The target is the tail tube protein of Pseudomonas: MQTTTKEEAFSRAMRVTLGVKANGGSVAVQIKMGDAWVTTDTFWNDGAYQLNIPLATVRFVPAGGAAFEVFA

The starting binder is a nanobody, numbered sequentially along its chain: QVQLQESGGGSVQAGGSLKLSCAASGRTLSIYFIGWFRQAPGQDREFVATITLSGNTKYADSVKGRFTISRDNAKNTGYLQMNSLKPEDTAVYYCAAAEDGAGPDDSEYDYWGQGTQVTVSS

Predicted starting complex, target first:
């Protein structure tokens, strides 16, 4: 499980599974648009979530003690 | 750009239920995070619930298990189902929307409705 921001440049659009252990915090999913990051979703609850990832640079931002794992 | 209008408020006895609606116009609601907040006279505005684009939710501890936030993008409307109402739920309820991710912090919401009064008597 990861507890720090993970940035990944996806080489194609794909579906991934995001596993979340919230621990009272959250995991944000952000896409890079120019020089800015835009939050497209936030997960406050434990679970496994199917995400449709675009051909883009994406980062997963944990906060407040949250942890995550990305499965392709 | 998006205009929000709340409805469904009113007076109800303790233990009762109400369903609030948040109708959007000008833009489709499907591109916004939706939040519900409330404010009683003389109190600060308080977070109630939020729902993301994909349907992930967060609730204030004071309403968890009693209130349910939802959205119907086809009707361009958000909802707050309020069950097991208590006198302390009495407040003006506000719907809010955000384009760039939002949670319990009211400063993250860009667009606000005018509010609908909920009064719960014992």
């Amino acid at each position: 499980m990861q507890t720090t921001t993970k940035e990944e440049a996806f080489s194609r659009a794909m579906r991934v599974t995001l596993g979340v252990k919230a621990n009272g915090g959250s995991v944000a999913v952000q896409i890079k648009m120019g020089d800015a990051w835009v939050t497209t979703d936030t997960f406050w609850n434990d679970g496994a979530y199917q995400l449709n990832i675009p051909l883009a640079t994406v980062r997963f931002v944990p906060a407040g003690g949250a942890a995550f794992e990305v499965f392709a | 750009q998006v205009q929000l209008q709340e409805s469904g408020g009113g007076s109800v006895q303790a233990g009762g239920s109400l369903k609030l609606s948040c109708a959007a116009s000008g833009r489709t609601l499907s591109i916004y995070f939706i939040g519900w907040f409330r404010q009683a006279p003389g109190q600060d505005r308080e977070f109630v619930a939020t729902i993301t684009l994909s349907g992930n939710t967060k609730y204030a501890d004071s309403v968890k298990g009693r209130f349910t936030i939802s959205r119907d993008n086809a009707k361009n409307t958000g909802y707050l189902q309020m069950n097991s109402l208590k006198p302390e739920d009495t407040a003006v309820y506000y719907c809010a929307a955000a384009e760039d991710g939002a949670g319990p912090d009211d400063s993250e919401y860009d667009y606000w409705g005018q509010g609908t009064q909920v009064t719960v008597s014992s």

The structures and binding effects described here may be plausible, but all are computed, not measured.

## S54N/A102F

Is S54N/A102F a gain, a loss or neutral for binding? A large predicted loss. In the starting design, which is the first template, S54 in CDR2 hydrogen bonds to target D41, and A102 in CDR3 grazes target W44. The mutant cannot be placed reliably on the target. Both swaps add bulk, so crowding at either site could be responsible.

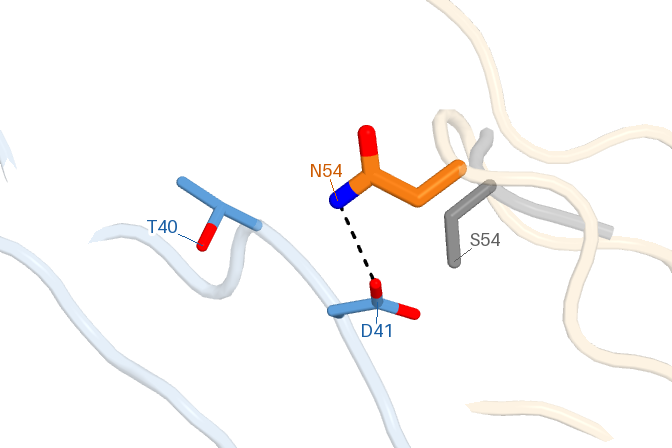
S54N beside target T40 and D41, with the old side chain gray, the new one orange and target residues blue. These views use one predicted model apiece and draw its polar contacts as dashes; the description keeps to bonds found in a majority of the models.

## D100L

Does D100L make a better binder, a worse one or an equivalent? A worse one, by prediction. D100 in CDR3 rests against target V38 and hydrogen bonds to the backbone of target T39. A leucine side chain cannot make that bond, which may be why no convincing complex emerges.

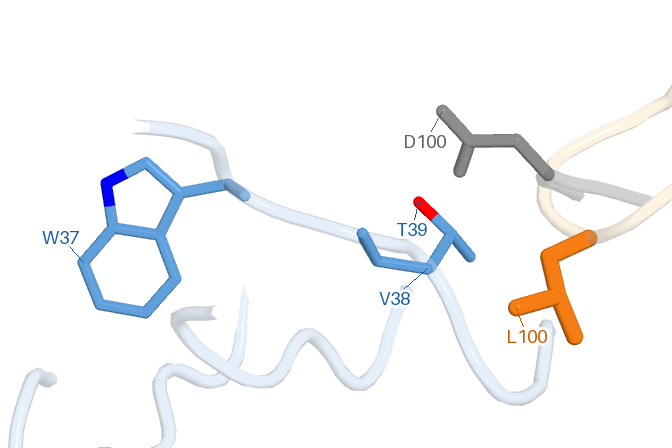
D100L with target W37, V38 and T39.

## T52G/K58R

Should I expect T52G/K58R to leave binding intact, or change it? Expect a change, much for the worse. Binder T52 hydrogen bonds to target D41 and lies against T42 and W44, while binder K58 also leans on W44. The mutant's position is uncertain. Glycine removes a well-connected side chain, though the arginine may share the blame.

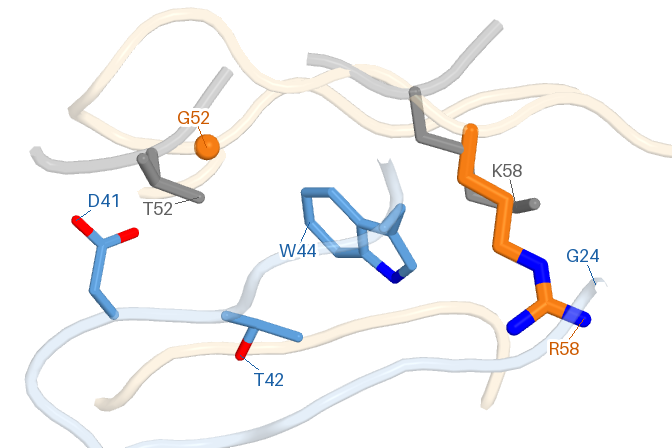
T52G/K58R with target G24, D41, T42 and W44.

## T52H/T57I

If you tried T52H/T57I, what would you anticipate for binding? A steep predicted decline, with no dependable pose. A histidine ring may not fit where binder T52 sits among target D41, T42 and W44. Binder T57 bonds to target N45 through its backbone, which isoleucine could in principle still do, so position 52 is the likelier cause.

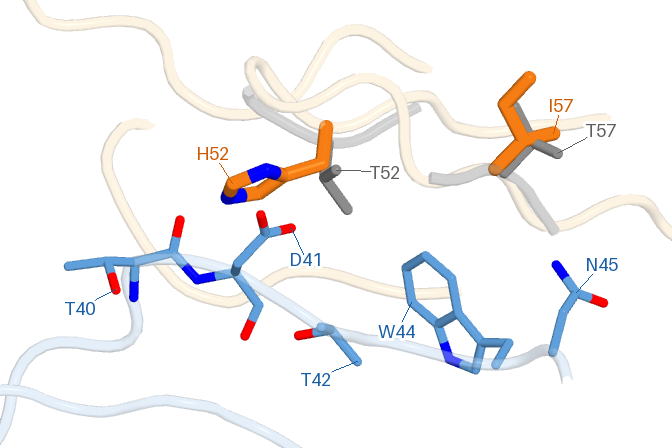
T52H/T57I laid onto the template's pose, with target T40, D41, T42, W44 and N45.

## L53M/E99D

Does L53M/E99D do anything to binding at all? Yes, it is predicted to strengthen it. Binder L53 only brushes target T40, and methionine brushes both T39 and T40. Binder E99 has no steady contact, while the shorter aspartate just reaches target V38. Such faint contacts do not explain the gain or show which swap matters. This mutant becomes the template.

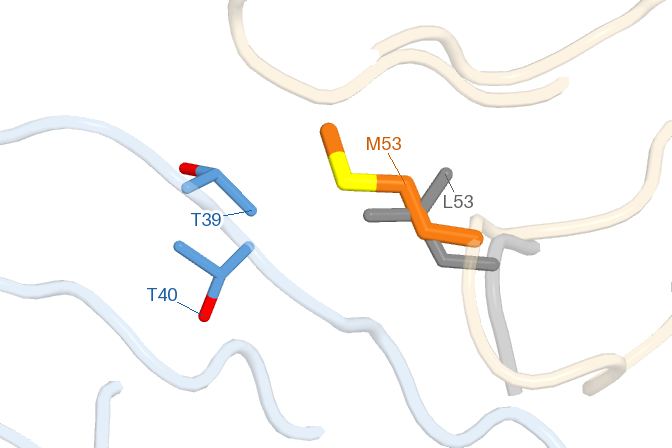
L53M with target T39 and T40.

## K58T

How does K58T compare with the template? It is predicted to underperform. K58 in CDR2 lies against target W44, and the mutant has no trustworthy pose. Lysine's long hydrocarbon stem suits the face of a tryptophan ring, and threonine is probably too short to stand in for it.

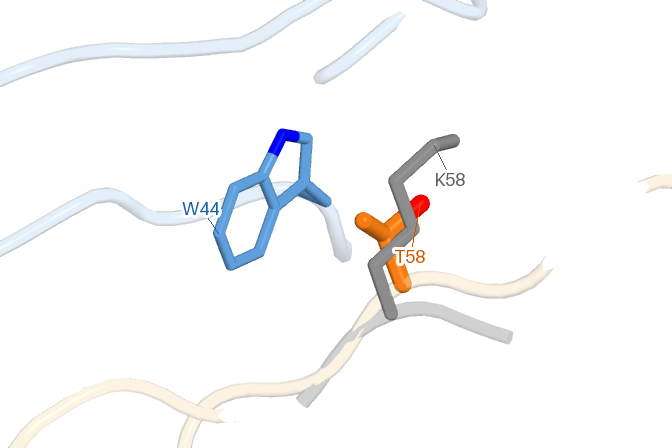
K58T with target W44.

## F33L/K58H

Would you label F33L/K58H a gain, a loss or neutral? A computed loss. F33 in CDR1 sits against target T40 and D41, and binder K58 against target W44. The mutant's placement is unresolved, but trading a flat ring for leucine and a flexible chain for histidine could loosen either patch.

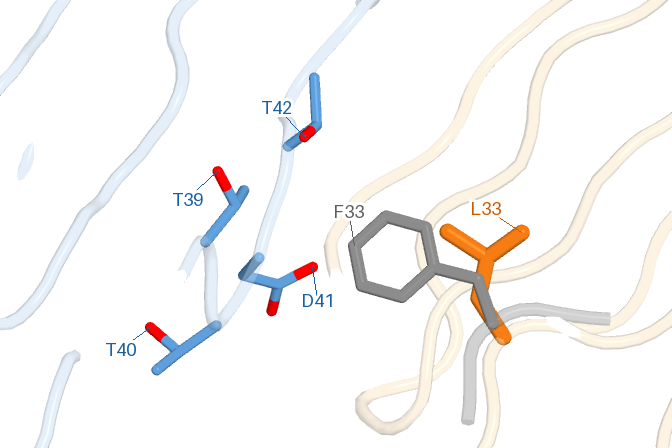
F33L with target T39, T40, D41 and T42.

## S54G/A102V

Is the S54G/A102V mutant better, worse or equivalent? It is modelled as a worse binder. Glycine loses the hydrogen bond from binder S54 to target D41, and valine loses the light touch of binder A102 on target W44. Binder N56 gains contact with W44, but the bond from binder T57 to target N45 disappears. The missing hydrogen bonds plausibly account for the decline.

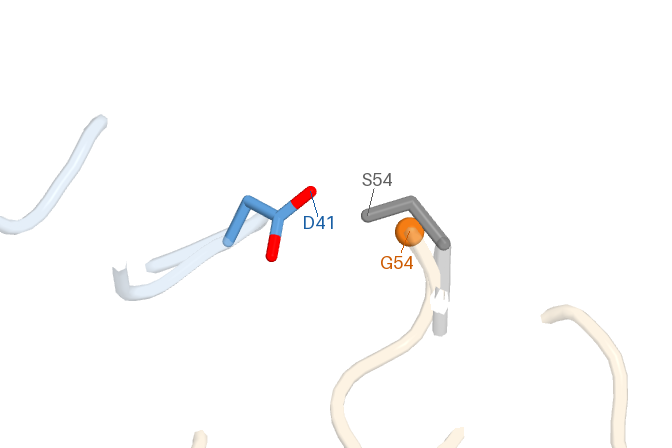
S54G with target D41.

## T52R/D99L

Will T52R/D99L leave binding intact, or change it? The prediction is a large change for the worse, without a credible complex. Arginine might seem a good partner for target D41, but it is probably too long for the space from which binder T52 bonds to that residue. Binder D99 only skims target V38, and the leucine's effect cannot be separated out.

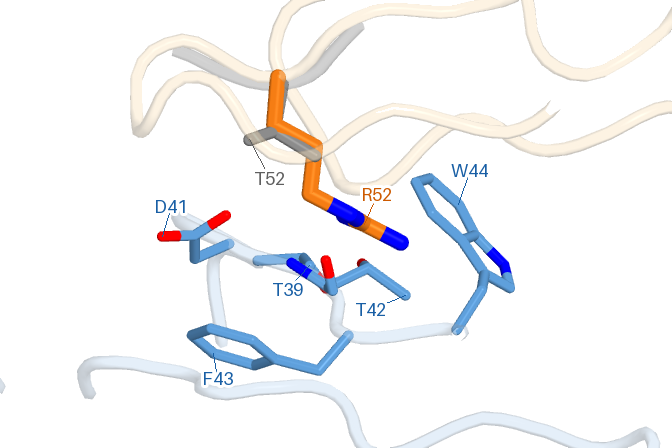
T52R laid onto the template's pose, with target T39, D41, T42, F43 and W44.

## T52Q/T57I

What outcome would you anticipate from T52Q/T57I? A sharp decline in predicted binding. The mutant has no settled pose, so the fate of the bond from binder position 57 to target N45 is unknown. Glutamine can donate a hydrogen bond as binder T52 does to target D41, which suggests that threonine's compact shape matters too, although the second swap clouds that inference.

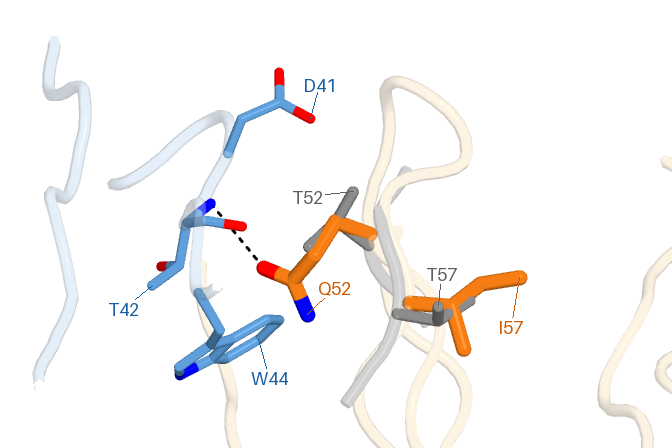
T52Q/T57I with target D41, T42 and W44.

## F33Y

Does F33Y have any effect on binding? Yes, it strengthens it in the model. Binder F33 offers only packing, against target T40 and D41. Tyrosine lies against D41 and T42, hydrogen bonds to the backbone of both, and also bonds to the T42 side chain. Its added hydroxyl appears to satisfy polar groups exposed along this target strand. F33Y joins L53M/E99D in the template.

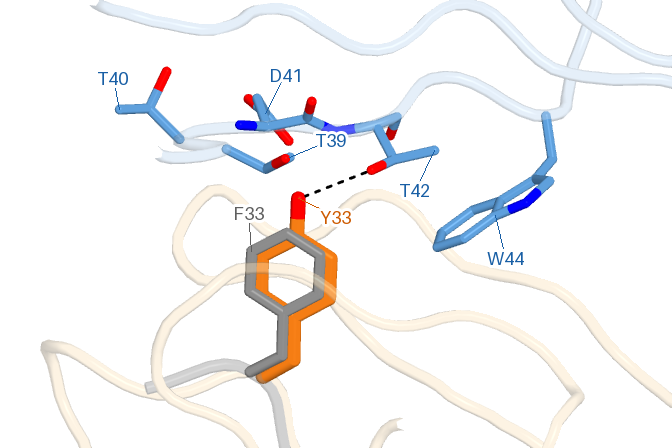
F33Y with target T39, T40, D41, T42 and W44.

## N56F/G101S

How does N56F/G101S fare against the template? It is expected to fall far short. N56 in CDR2 hydrogen bonds to target D41 and the backbone of T42, and rests on F43. Phenylalanine is larger and its ring can make neither bond, a likely reason the mutant finds no clear position. Binder G101 lightly touches target T39, and serine there may add to the cost.

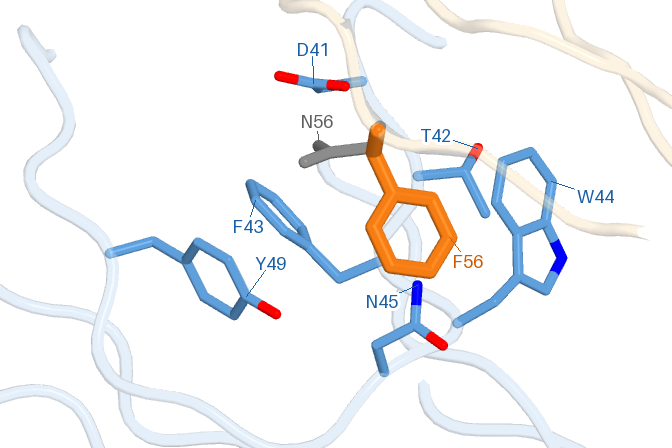
N56F laid onto the template's pose, with target D41, T42, F43, W44, N45 and Y49.

## T57V/D100T

Does T57V/D100T count as a gain, a loss or neutral? A predicted loss. Binder V57 keeps the backbone bond to target N45. Binder T100, however, loses both the packing on target V38 and the bond to the T39 backbone that aspartate provides. That points toward position 100, in agreement with D100L.

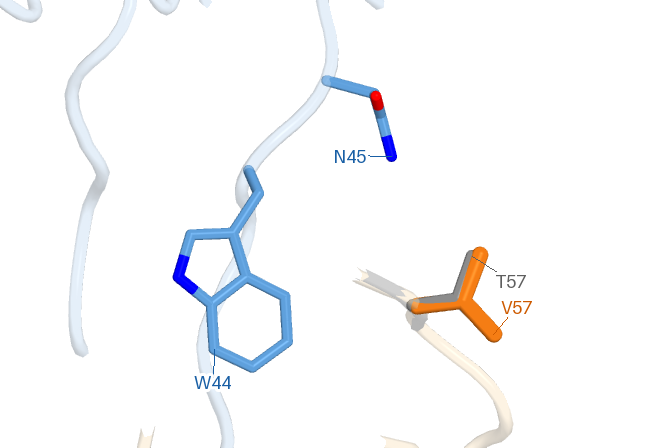
T57V with target W44 and N45.

## M53L/T57N

Does M53L/T57N give a better, worse or equivalent binder? A better one, as computed. The restored leucine gives up the contact that binder M53 now makes with target T40, and binder N57 keeps the backbone bond to target N45. Elsewhere, binder Y32 and Y33 settle onto target T40 and Y33 reaches W44, while binder T52 leaves target T42. The benefit may come indirectly from this closer CDR1 fit, and neither swap can claim it alone. Both enter the template.

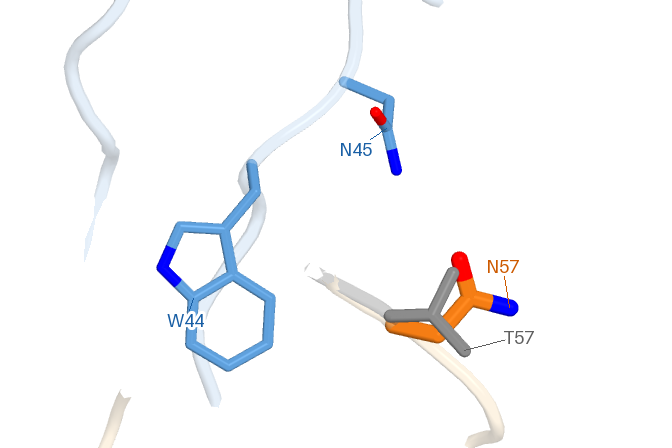
T57N with target W44 and N45.

## Y32I/Y33F

Should I expect binding to stay the same with Y32I/Y33F? No, expect it to become much worse. Binder I32 still meets target T40. Binder F33 lies against target T39, T40 and D41, but lacks tyrosine's hydrogen bonds and its reach to T42 and W44. Binder N56 also loses its packing on T42. Together with F33Y, this supports a role for the hydroxyl.

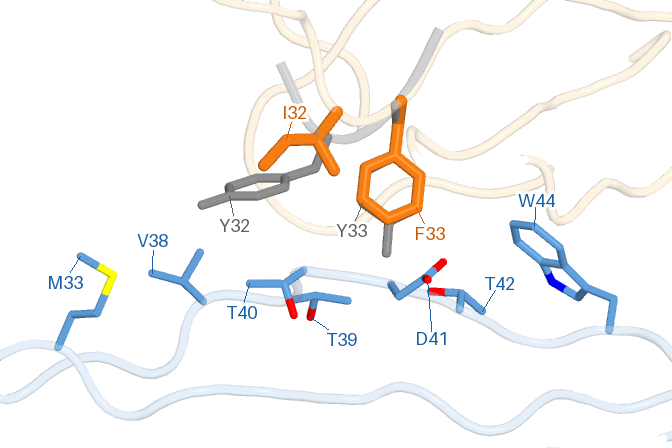
Y32I/Y33F with target M33, V38, T39, T40, D41, T42 and W44.

## Y32H/G101T

If you tried Y32H/G101T, what would happen to binding? A large decline is predicted. Histidine gives up the contact of binder Y32 with target T40 and only grazes T39. Binder G101 now shares a backbone-to-backbone hydrogen bond with target T39, which threonine replaces with a different bond to that residue. Binder Y33 also loses its hold on target T40 and D41, so either swap may be unseating CDR1.

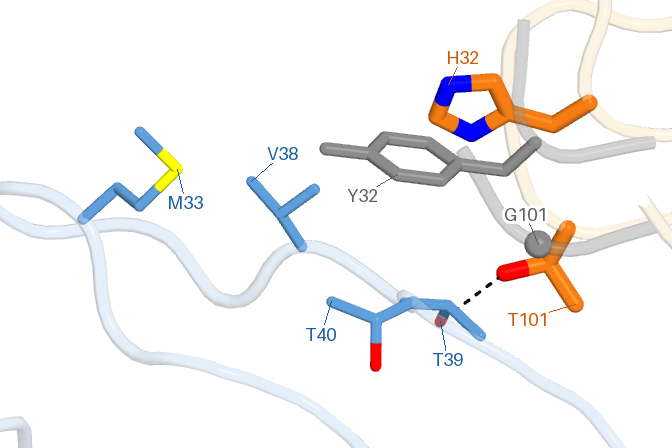
Y32H/G101T with target M33, V38, T39 and T40.

## G103S

Does G103S do anything to binding? Yes, it greatly weakens it in the prediction. G103 in CDR3 makes only glancing contact with target W44, and serine makes no steady contact. That hardly explains so large an effect. The loop may need a backbone shape that glycine adopts more easily.

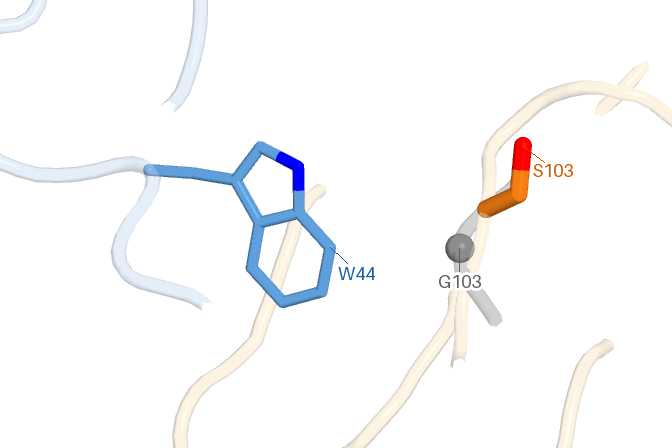
G103S with target W44.

## T50N/A102V

How does T50N/A102V measure up to the template? It is predicted to underperform badly, and no reliable pose is found. Binder T50 rests against target W44, and binder A102 lightly touches target T42 and W44. A more polar asparagine may suit the ring poorly, or a branched valine may disturb CDR3.

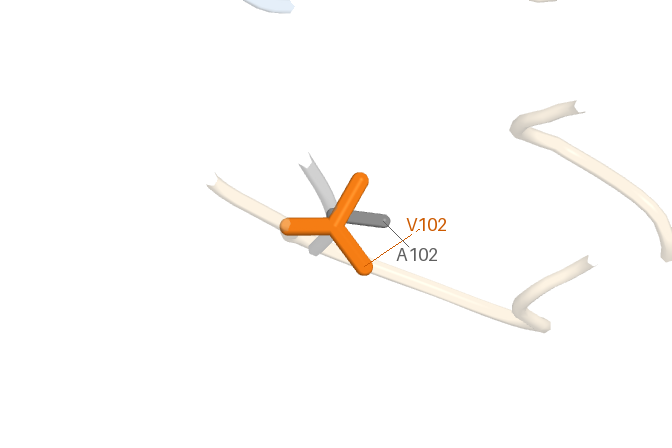
A102V, with no target residue close enough to be drawn.

## Y32Q/D100L

Is Y32Q/D100L a gain, a loss or neutral? A large loss in modelled binding. Binder Q32 keeps just a trace of tyrosine's contact with target T40. Binder L100 still meets target V38 but loses the bond to the T39 backbone. As with Y32H/G101T, binder Y33 comes away from target T40 and D41, suggesting that Y32 helps seat its neighbor.

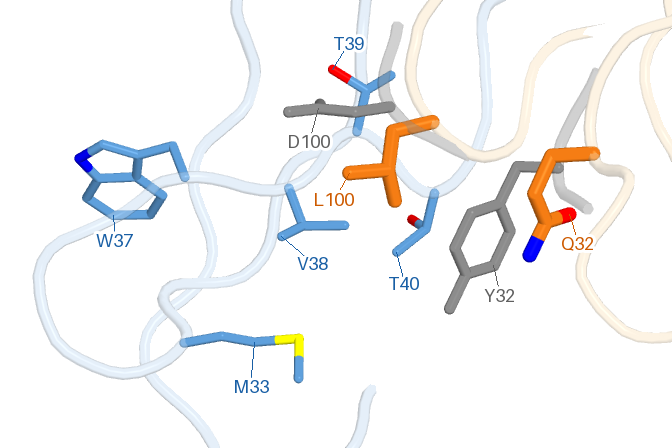
Y32Q/D100L with target M33, W37, V38, T39 and T40.

## The best design

Which design comes out on top? The template reached with M53L/T57N, which is predicted to bind far better than the starting nanobody. Because position 53 returns to leucine, it differs from the start only by F33Y/T57N/E99D.

Its sequence is: QVQLQESGGGSVQAGGSLKLSCAASGRTLSIYYIGWFRQAPGQDREFVATITLSGNNKYADSVKGRFTISRDNAKNTGYLQMNSLKPEDTAVYYCAAADDGAGPDDSEYDYWGQGTQVTVSS

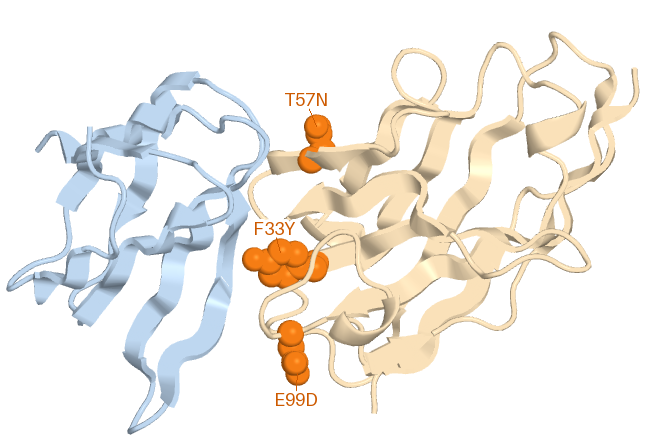
The whole final complex, with the target pale blue, the binder pale orange and side chains that differ from the start as orange spheres.

## What the target wants

What should a binder offer this target? The predictions favor hydrogen bonds along the target strand from V38 to F43, combined with packing around W44 in the following loop. In the binder's CDR1, they favor tyrosine at 33, whose ring covers the strand while it bonds to target D41 and T42, with Y32 beside it on target T40.

In CDR2, they favor the small polar side chains of T52, S54 and N56 around target D41, and T50 and the long K58 against target W44. Binder position 57 reaches target N45 through its backbone, a bond that threonine, valine and asparagine all preserve. In CDR3, they favor aspartate at 100 for the target's T39 backbone, followed by the small G101, A102 and G103.

The predictions argue against replacing D100 with leucine, shortening K58, removing the Y33 hydroxyl or putting serine at 103. Removing or enlarging the side chains around target D41, and adding bulk at binder positions 101 and 102, also look costly, though that evidence comes only from paired swaps.